The target was a nucleotidyltransferase family protein from a Caldilineaceae bacterium, possibly a single domain of it, and the binder was a nanobody.

Target sequence: MTEKVELEPILQTIRNVQPELRERYHADIVGLFGSIVRGDQTASSDIDILVDLGQDAGLFDLVELSIFMEELLKRKVDAVPADSLRSELRETVMASIHPL

Starting nanobody: DVQLVESGGGSVQAGGSLRLSCAASGKTFEVLAMGWFRQAPGKEREGVAAGSFDDGSEYYADSVKGRFTVSLDNAENTVYLQMNSLKPEDTALYYCAAIAIPDYTSPDGLIRLYWGQGTQVTVSS

Backbone model:
């Protein structure tokens, strides 16, 4: 059974935890992108999140943020650091981003 | 795509040692960092140790510093965790994690996080 995932409940859930994300992970969620923003998502689709991480953030911070978000949203989350976008993809991602 | 396979878990008495390994495999992938995380029953998954393939930086949780050593084999895309002076509190399911580009020939180019299935470490008193 395929259940469609609605964008607005996810956005509201993320907004509610933004202060904790900043405090625990030094992270700001910039927005969502990918299939969930386009409306192409399925029940098995990952949620793509663009994040601003602090200068000192490392592998542990990215992983712990991803785990936290997956537990919160009950779905697989791909957290992509904004600084890691290759230039050829940056315009496409930023053009399709849905801000919080 | 990238697949991670852990090995080396098992049972040992307190004070003992174990060595975990995790190898990344796939086509045309590039691994940027690998590390170890663990989850004990009823607890959140936590970081243990990690290393960067780019600059060789190593990171350790405070609870394991001096006892655990992470090491990387770039040629084999493998991370190891040498665990010495094990304590019952180290009992957990240990997961390998990697940050990797799954196909550097693809125009997608996104860095992604991959997980292994986990290997159990049990330390008895």
């Amino acid at each position: 059974m395929t259940e469609k995932v609605e964008l607005e409940p996810i956005l509201q859930t993320i907004r509610n935890v933004q202060p904790e994300l900043r405090e625990r992970y030094h992270a700001d969620i910039v927005g969502l992108f990918g299939s969930i923003v386009r409306g192409d998502q399925t029940a098995s689709s990952d949620i793509d999140i663009l994040v601003d991480l602090g200068q000192d953030a490392g592998l542990f911070d990215l992983v712990e943020l991803s785990i936290f978000m997956e537990e919160l949203l009950k779905r697989k989350v791909d957290a992509v650091p904004a600084d890691s976008l290759r230039s050829e993809l940056r315009e496409t991602v930023m053009a399709s981003i849905h801000p919080l | 795509d990238v697949q991670l396979v852990e090995s080396g878990g098992g049972s040992v008495q307190a004070g003992g040692s174990l060595r975990l390994s995790c190898a990344a495999s796939g086509k045309t992938f590039e691994v940027l960092a690998m590390g170890w995380f663990r989850q004990a029953p009823g607890k959140e998954r936590e970081g243990v140790a990690a290393g960067s393939f780019d600059d060789g930086s190593e990171y350790y949780a405070d609870s394991v510093k001096g006892r655990f050593t992470v090491s990387l084999d770039n040629a084999e895309n493998t991370v190891y965790l040498q665990m010495n002076s094990l304590k019952p509190e180290d009992t957990a399911l240990y997961y390998c994690a990697a940050i990797a580009i799954p196909d550097y020939t693809s125009p997608d180019g996104l860095i992604r996080l991959y997980w292994g299935q986990g290997t159990q470490v049990t330390v008895s008193s």

The target's site included a helix bearing Leu59, Phe60, Leu62 and Val63, a strand running from Asp78 to Pro81, and nearby Phe33, Ser84, Arg86 and Leu89. The nanobody, numbered sequentially rather than by an antibody scheme, met it through CDR3, CDR2 and the framework. All structures and effects described here came from computation, not experiment. Each round edited the best design so far, the incumbent.

## Round 1

With Y104S+L110I in place, the target was predicted to be engaged about as well as by the incumbent, which stayed. In CDR3, Leu110 had lain against target Phe33 and Leu89, and isoleucine traded Leu89 for Val80, perhaps an even hydrophobic exchange. Position 104 only grazed target Arg86 either way, while binder Ser106 lost its backbone hydrogen bond to that arginine.

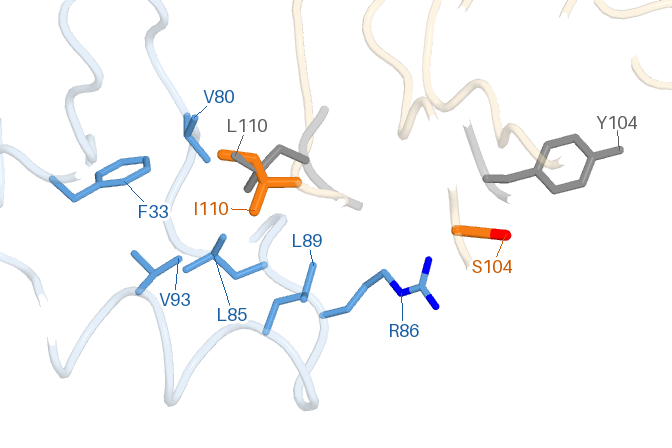
L110I and Y104S near target Phe33, Val80, Arg86 and Leu89, with old side chains gray, new ones orange and target residues blue. The close-ups each come from a single predicted structure, whose polar contacts are dashed; the text counts only contacts that most of the models share.

## Round 2

For the M34W variant, predicted affinity fell, and the edit was dropped. Met34 in CDR1 had only brushed target Leu59, and with tryptophan no reliable complex emerged. This position usually points into the nanobody's core, so the large ring may have disturbed the fold.

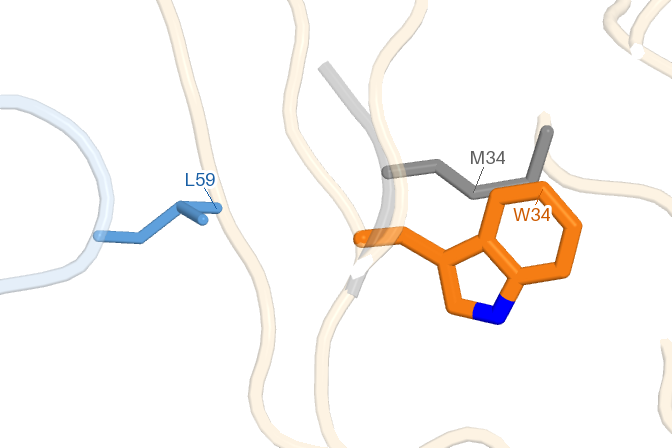
M34W beside target Leu59.

## Round 3

Modeling D103F+D108G+L110M+I111G suggested enhanced binding, and this CDR3 variant became the incumbent. Met110 kept target Phe33 and reached Val80 and Leu85 in place of Leu89, plausibly because its flexible chain could follow the hydrophobic surface. Ile111 had rested on target Ser84, whereas Gly111 hydrogen-bonded to it through the backbone.

Phe103 made no lasting contact, and position 108 stayed marginal. Binder Phe29 settled against target Arg86 as Ser106 lost its bond there. No single edit could be credited.

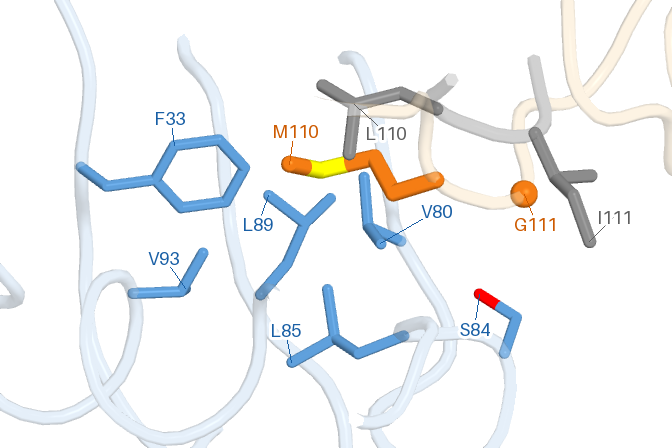
L110M and I111G with target Phe33, Val80, Ser84 and Leu85.

## Round 4

With M110I+G111A, the target was predicted to be held less well, so the incumbent remained. Ile110 retained target Phe33 and Val80 but missed Leu85, and Ala111 lost the hydrogen bond to Ser84. Shorter reach at 110 or an added methyl at 111 could have been responsible. Binder Phe103 also replaced Phe29 against target Arg86.

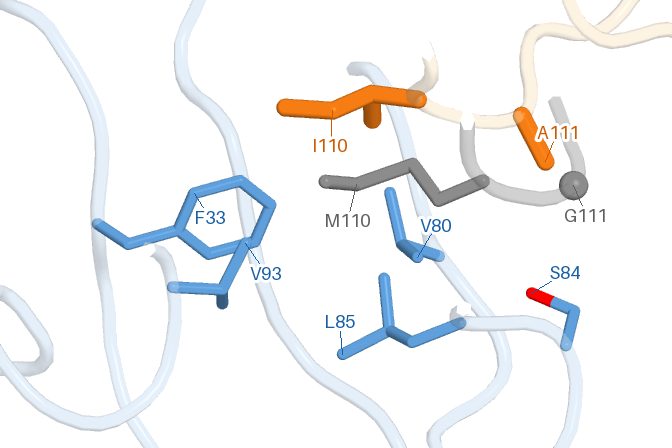
M110I and G111A with target Phe33, Val80, Ser84 and Leu85.

## Round 5

For A97Q+M110D, computed affinity fell steeply, and the pair was discarded. No dependable pose was found. Aspartate put a charge where Met110 had met target Phe33, Val80 and Leu85, a likely penalty because such side chains cannot replace the water around a carboxylate. Glutamine may also have crowded position 97, where alanine had just touched target Leu59.

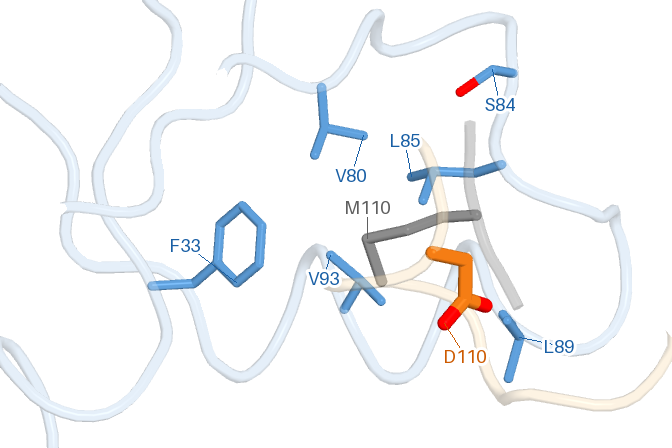
M110D laid onto the earlier design's pose, among target Phe33, Val80 and Leu85.

## Round 6

In the model, S52Y+A100I+T105S appeared to enhance binding, and all three were carried forward. Ser52 in CDR2 had made no stable contact, but tyrosine lay against target Gly58 and hydrogen-bonded to the backbone of Leu59. Positions 100 and 105 stayed off the target, and binder Phe29 left target Arg86. Tyrosine's reach and hydroxyl were the likeliest explanation, though the edit was not isolated.

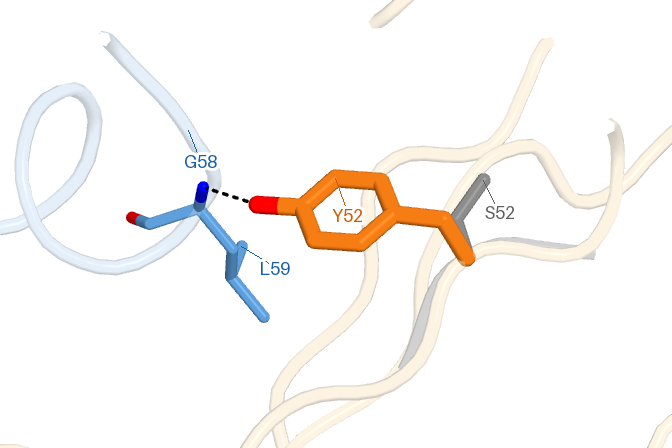
S52Y beside target Gly58 and Leu59.

## Round 7

With I100A+I101T+P107G, predicted engagement was far poorer than the incumbent's, and the edits were set aside. The contacts did not explain this: positions 100 and 107 had no steady partner before or after, and 101 only skimmed target Ser84. Losing hydrophobic bulk and a rigid proline may have loosened CDR3.

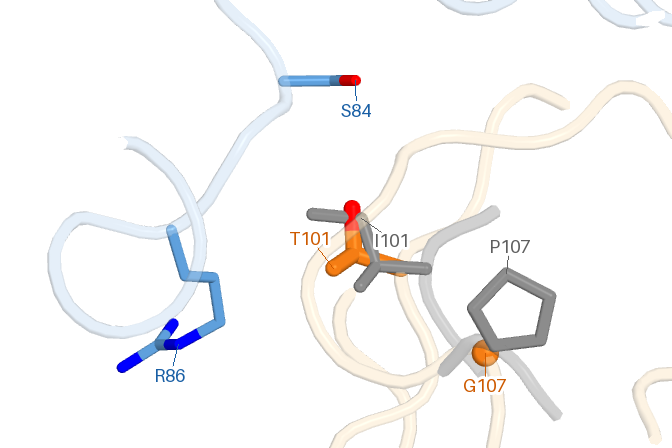
I101T and P107G near target Ser84 and Arg86.

## Round 8

For Y52N+G108A+L113F, expected affinity dropped sharply, leaving the incumbent in place. Asn52, probably too short, lost tyrosine's hold on target Gly58 and Leu59. In CDR3, Phe113 covered target Leu62 and Val63 as leucine had, and position 108 still just brushed target Leu89. The visible loss was at 52, although the other edits may have contributed.

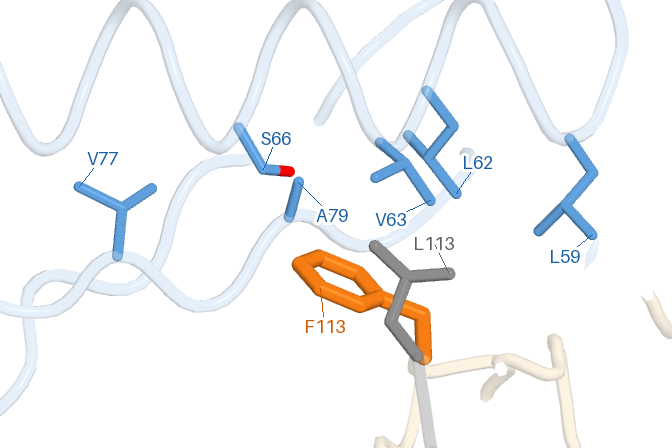
L113F with target Leu59, Leu62, Val63 and Ser66.

## Round 9

When modeled, T28N+E30I+Y104D+P107G appeared to impair binding and was not kept. None of these CDR1 and CDR3 positions touched the target steadily in either design, so the contacts offered no explanation.

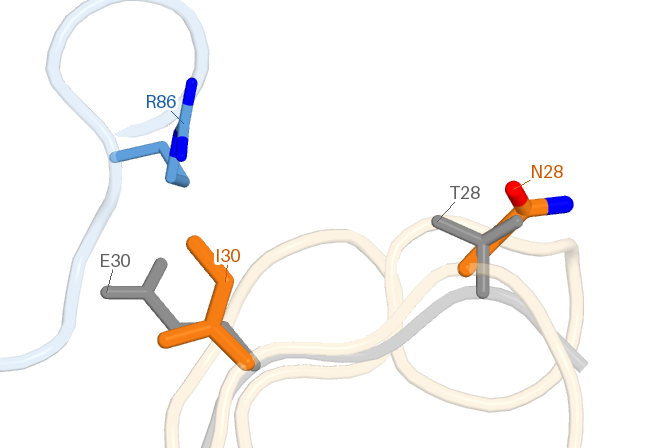
E30I and T28N, shown with target Arg86.

## Round 10

With A33S, the target was predicted to be bound about as well as before, and the incumbent stood. Ala33 in CDR1 had lacked a stable contact, and serine only grazed target Leu59, apparently too lightly to matter.

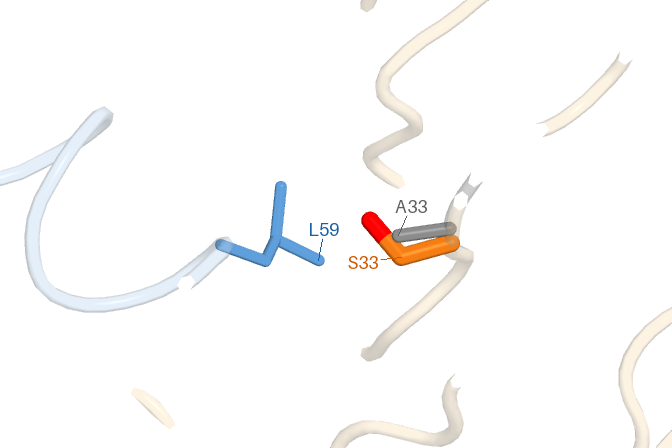
A33S beside target Leu59.

## Round 11

For I99L, predicted affinity rose, giving a new incumbent. In CDR3, Ile99 had sat against target Leu59 and Leu62, while leucine kept Leu62 and exchanged Leu59 for Pro81. Binder Arg45 gained target Ile67, binder Phe37 left Leu59, and binder Arg112 lost a salt bridge to target Asp48.

This lone edit earned the credit. The two side chains are isomers, so the gain probably came from shape, with leucine's more distant branch fitting better between helix and strand.

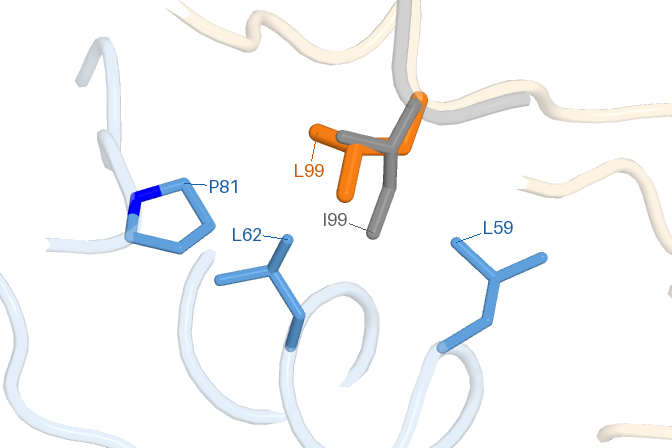
I99L with target Leu59, Leu62 and Pro81.

## Round 12

Modeling A33S+E58T pointed to enhanced binding, and both edits were adopted. Position 33 grazed target Leu59 with either residue, and CDR2 position 58 stayed out of contact, but binder Phe37 regained Leu59. The earlier neutral result for A33S hinted at an indirect role for E58T, though the incumbent had changed in between.

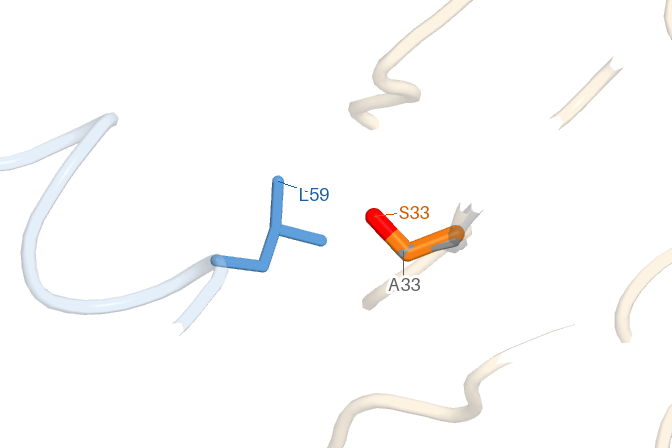
A33S next to target Leu59.

## Round 13

With E30I+S106N+P107G+M110L, computed engagement was much weaker, and the variant was rejected. Leu110 kept target Phe33 and Val80 but swapped Leu85 for Leu89. Ile30 lost glutamate's faint contact with target Arg86, while positions 106 and 107 remained without partners. These modest shifts hardly explained so large a drop, and a change in loop shape was possible.

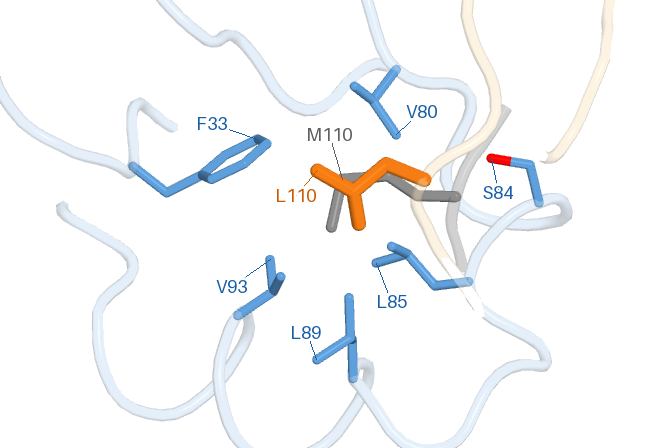
M110L among target Phe33, Val80, Leu85 and Leu89.

## Round 14

For L32I+Y52R+L99T+L113I, predicted affinity fell far below the incumbent's, and nothing was kept. Arg52 lost tyrosine's hydrogen bond and packing at target Leu59. Smaller, more polar Thr99 gave up target Pro81 and only skimmed Leu59 and Leu62. Ile113 preserved the contacts with target Leu62 and Val63, and Ile32 lost a light touch on target Ser84. Positions 52 and 99 seemed the likeliest causes.

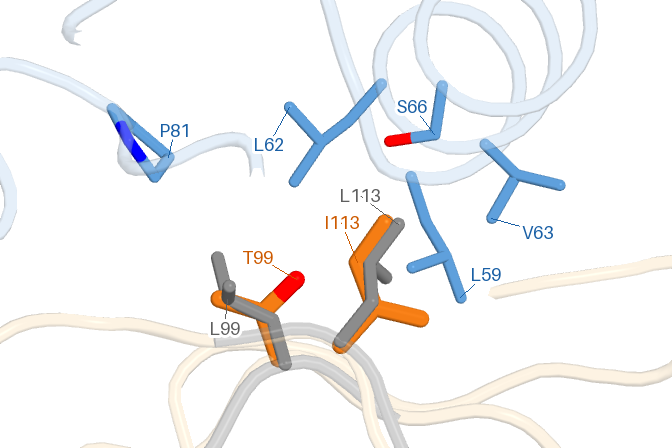
L113I and L99T with target Leu59, Leu62, Val63 and Pro81.

## Round 15

In the model, Y52F+G111Y+L113A appeared to impair binding, so the incumbent held. Phe52 lost steady contact, suggesting that tyrosine's hydroxyl had anchored the ring at target Leu59. Tyr111 spread over target Leu62, Pro81 and Ser84 but forfeited glycine's hydrogen bond, and Ala113 still reached Leu62 and Val63.

Binder Phe37 and Ala50 left target Leu59, and Leu99 left Pro81. New contacts from binder Phe37 to target Ile67, and from binder Arg45 to target Glu64, including a salt bridge, evidently did not compensate.

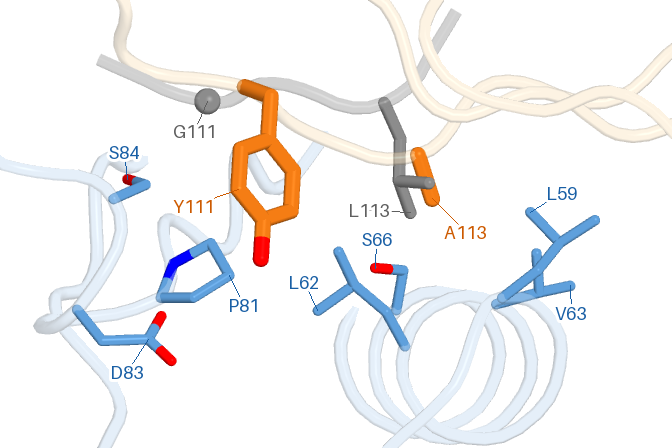
G111Y and L113A with target Leu62, Val63, Pro81 and Ser84.

## Round 16

With G109R+R112I+L113D, the target was predicted to be engaged far less well, and the edits were dropped. The pose shifted. Gly109 had shared a backbone hydrogen bond with target Arg86, whereas Arg109 sat near the like charge of target Lys76. Ile112 traded the salt bridge to target Asp78 for packing on Leu59, Leu62 and Val63.

Asp113 left target Leu62 and Val63 and paired with Lys76, but lay close to target Asp46, Glu70 and Asp78. Binder Gly111 also lost its bond to target Ser84. Repulsion and lost anchors probably acted together.

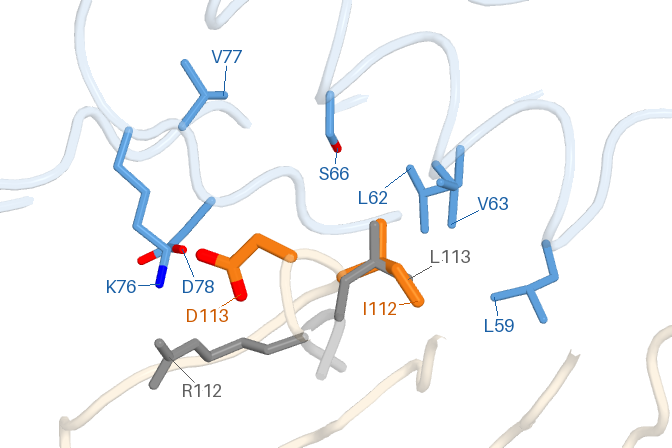
L113D and R112I with target Leu62, Val63, Lys76 and Asp78.

## What the target wants

The best design was the round 12 incumbent, which had a confidently modeled interface and was predicted to bind far better than the start. It carried A33S+S52Y+E58T+I99L+A100I+D103F+T105S+D108G+L110M+I111G.

Final nanobody: DVQLVESGGGSVQAGGSLRLSCAASGKTFEVLSMGWFRQAPGKEREGVAAGYFDDGSTYYADSVKGRFTVSLDNAENTVYLQMNSLKPEDTALYYCAALIIPFYSSPGGMGRLYWGQGTQVTVSS

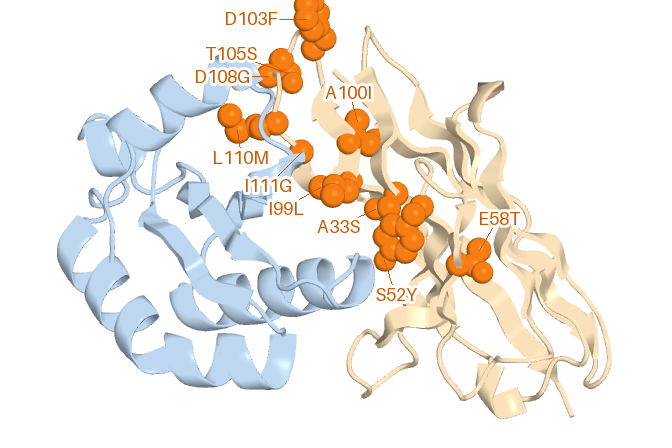
The final complex, with the target pale blue, the binder pale orange and side chains that differ from the start as orange spheres.

The predictions favored hydrophobic cover for the target's helix, supplied by binder Phe37 and Ala50 at Leu59 and Phe60, and by Leu113 and Trp115 around Val63. They preferred leucine at 99, spanning target Leu62 and Pro81, and methionine at 110, against target Phe33, Val80 and Leu85. Binder Ile101 added packing on target Arg86.

The favored polar anchors were binder Tyr52 to the backbone of target Leu59, Arg112 to target Asp78, and the backbones of Gly109 and Gly111 to target Arg86 and Ser84.

The predictions disfavored tryptophan at binder position 34, along with variants that put aspartate at 110 or 113, placed threonine at 99, or replaced Tyr52, Arg112 or either anchoring glycine. Every variant with P107G also fared worse, although Pro107 had no steady target contact. Apart from M34W, these edits came in combinations, so their individual costs remained uncertain.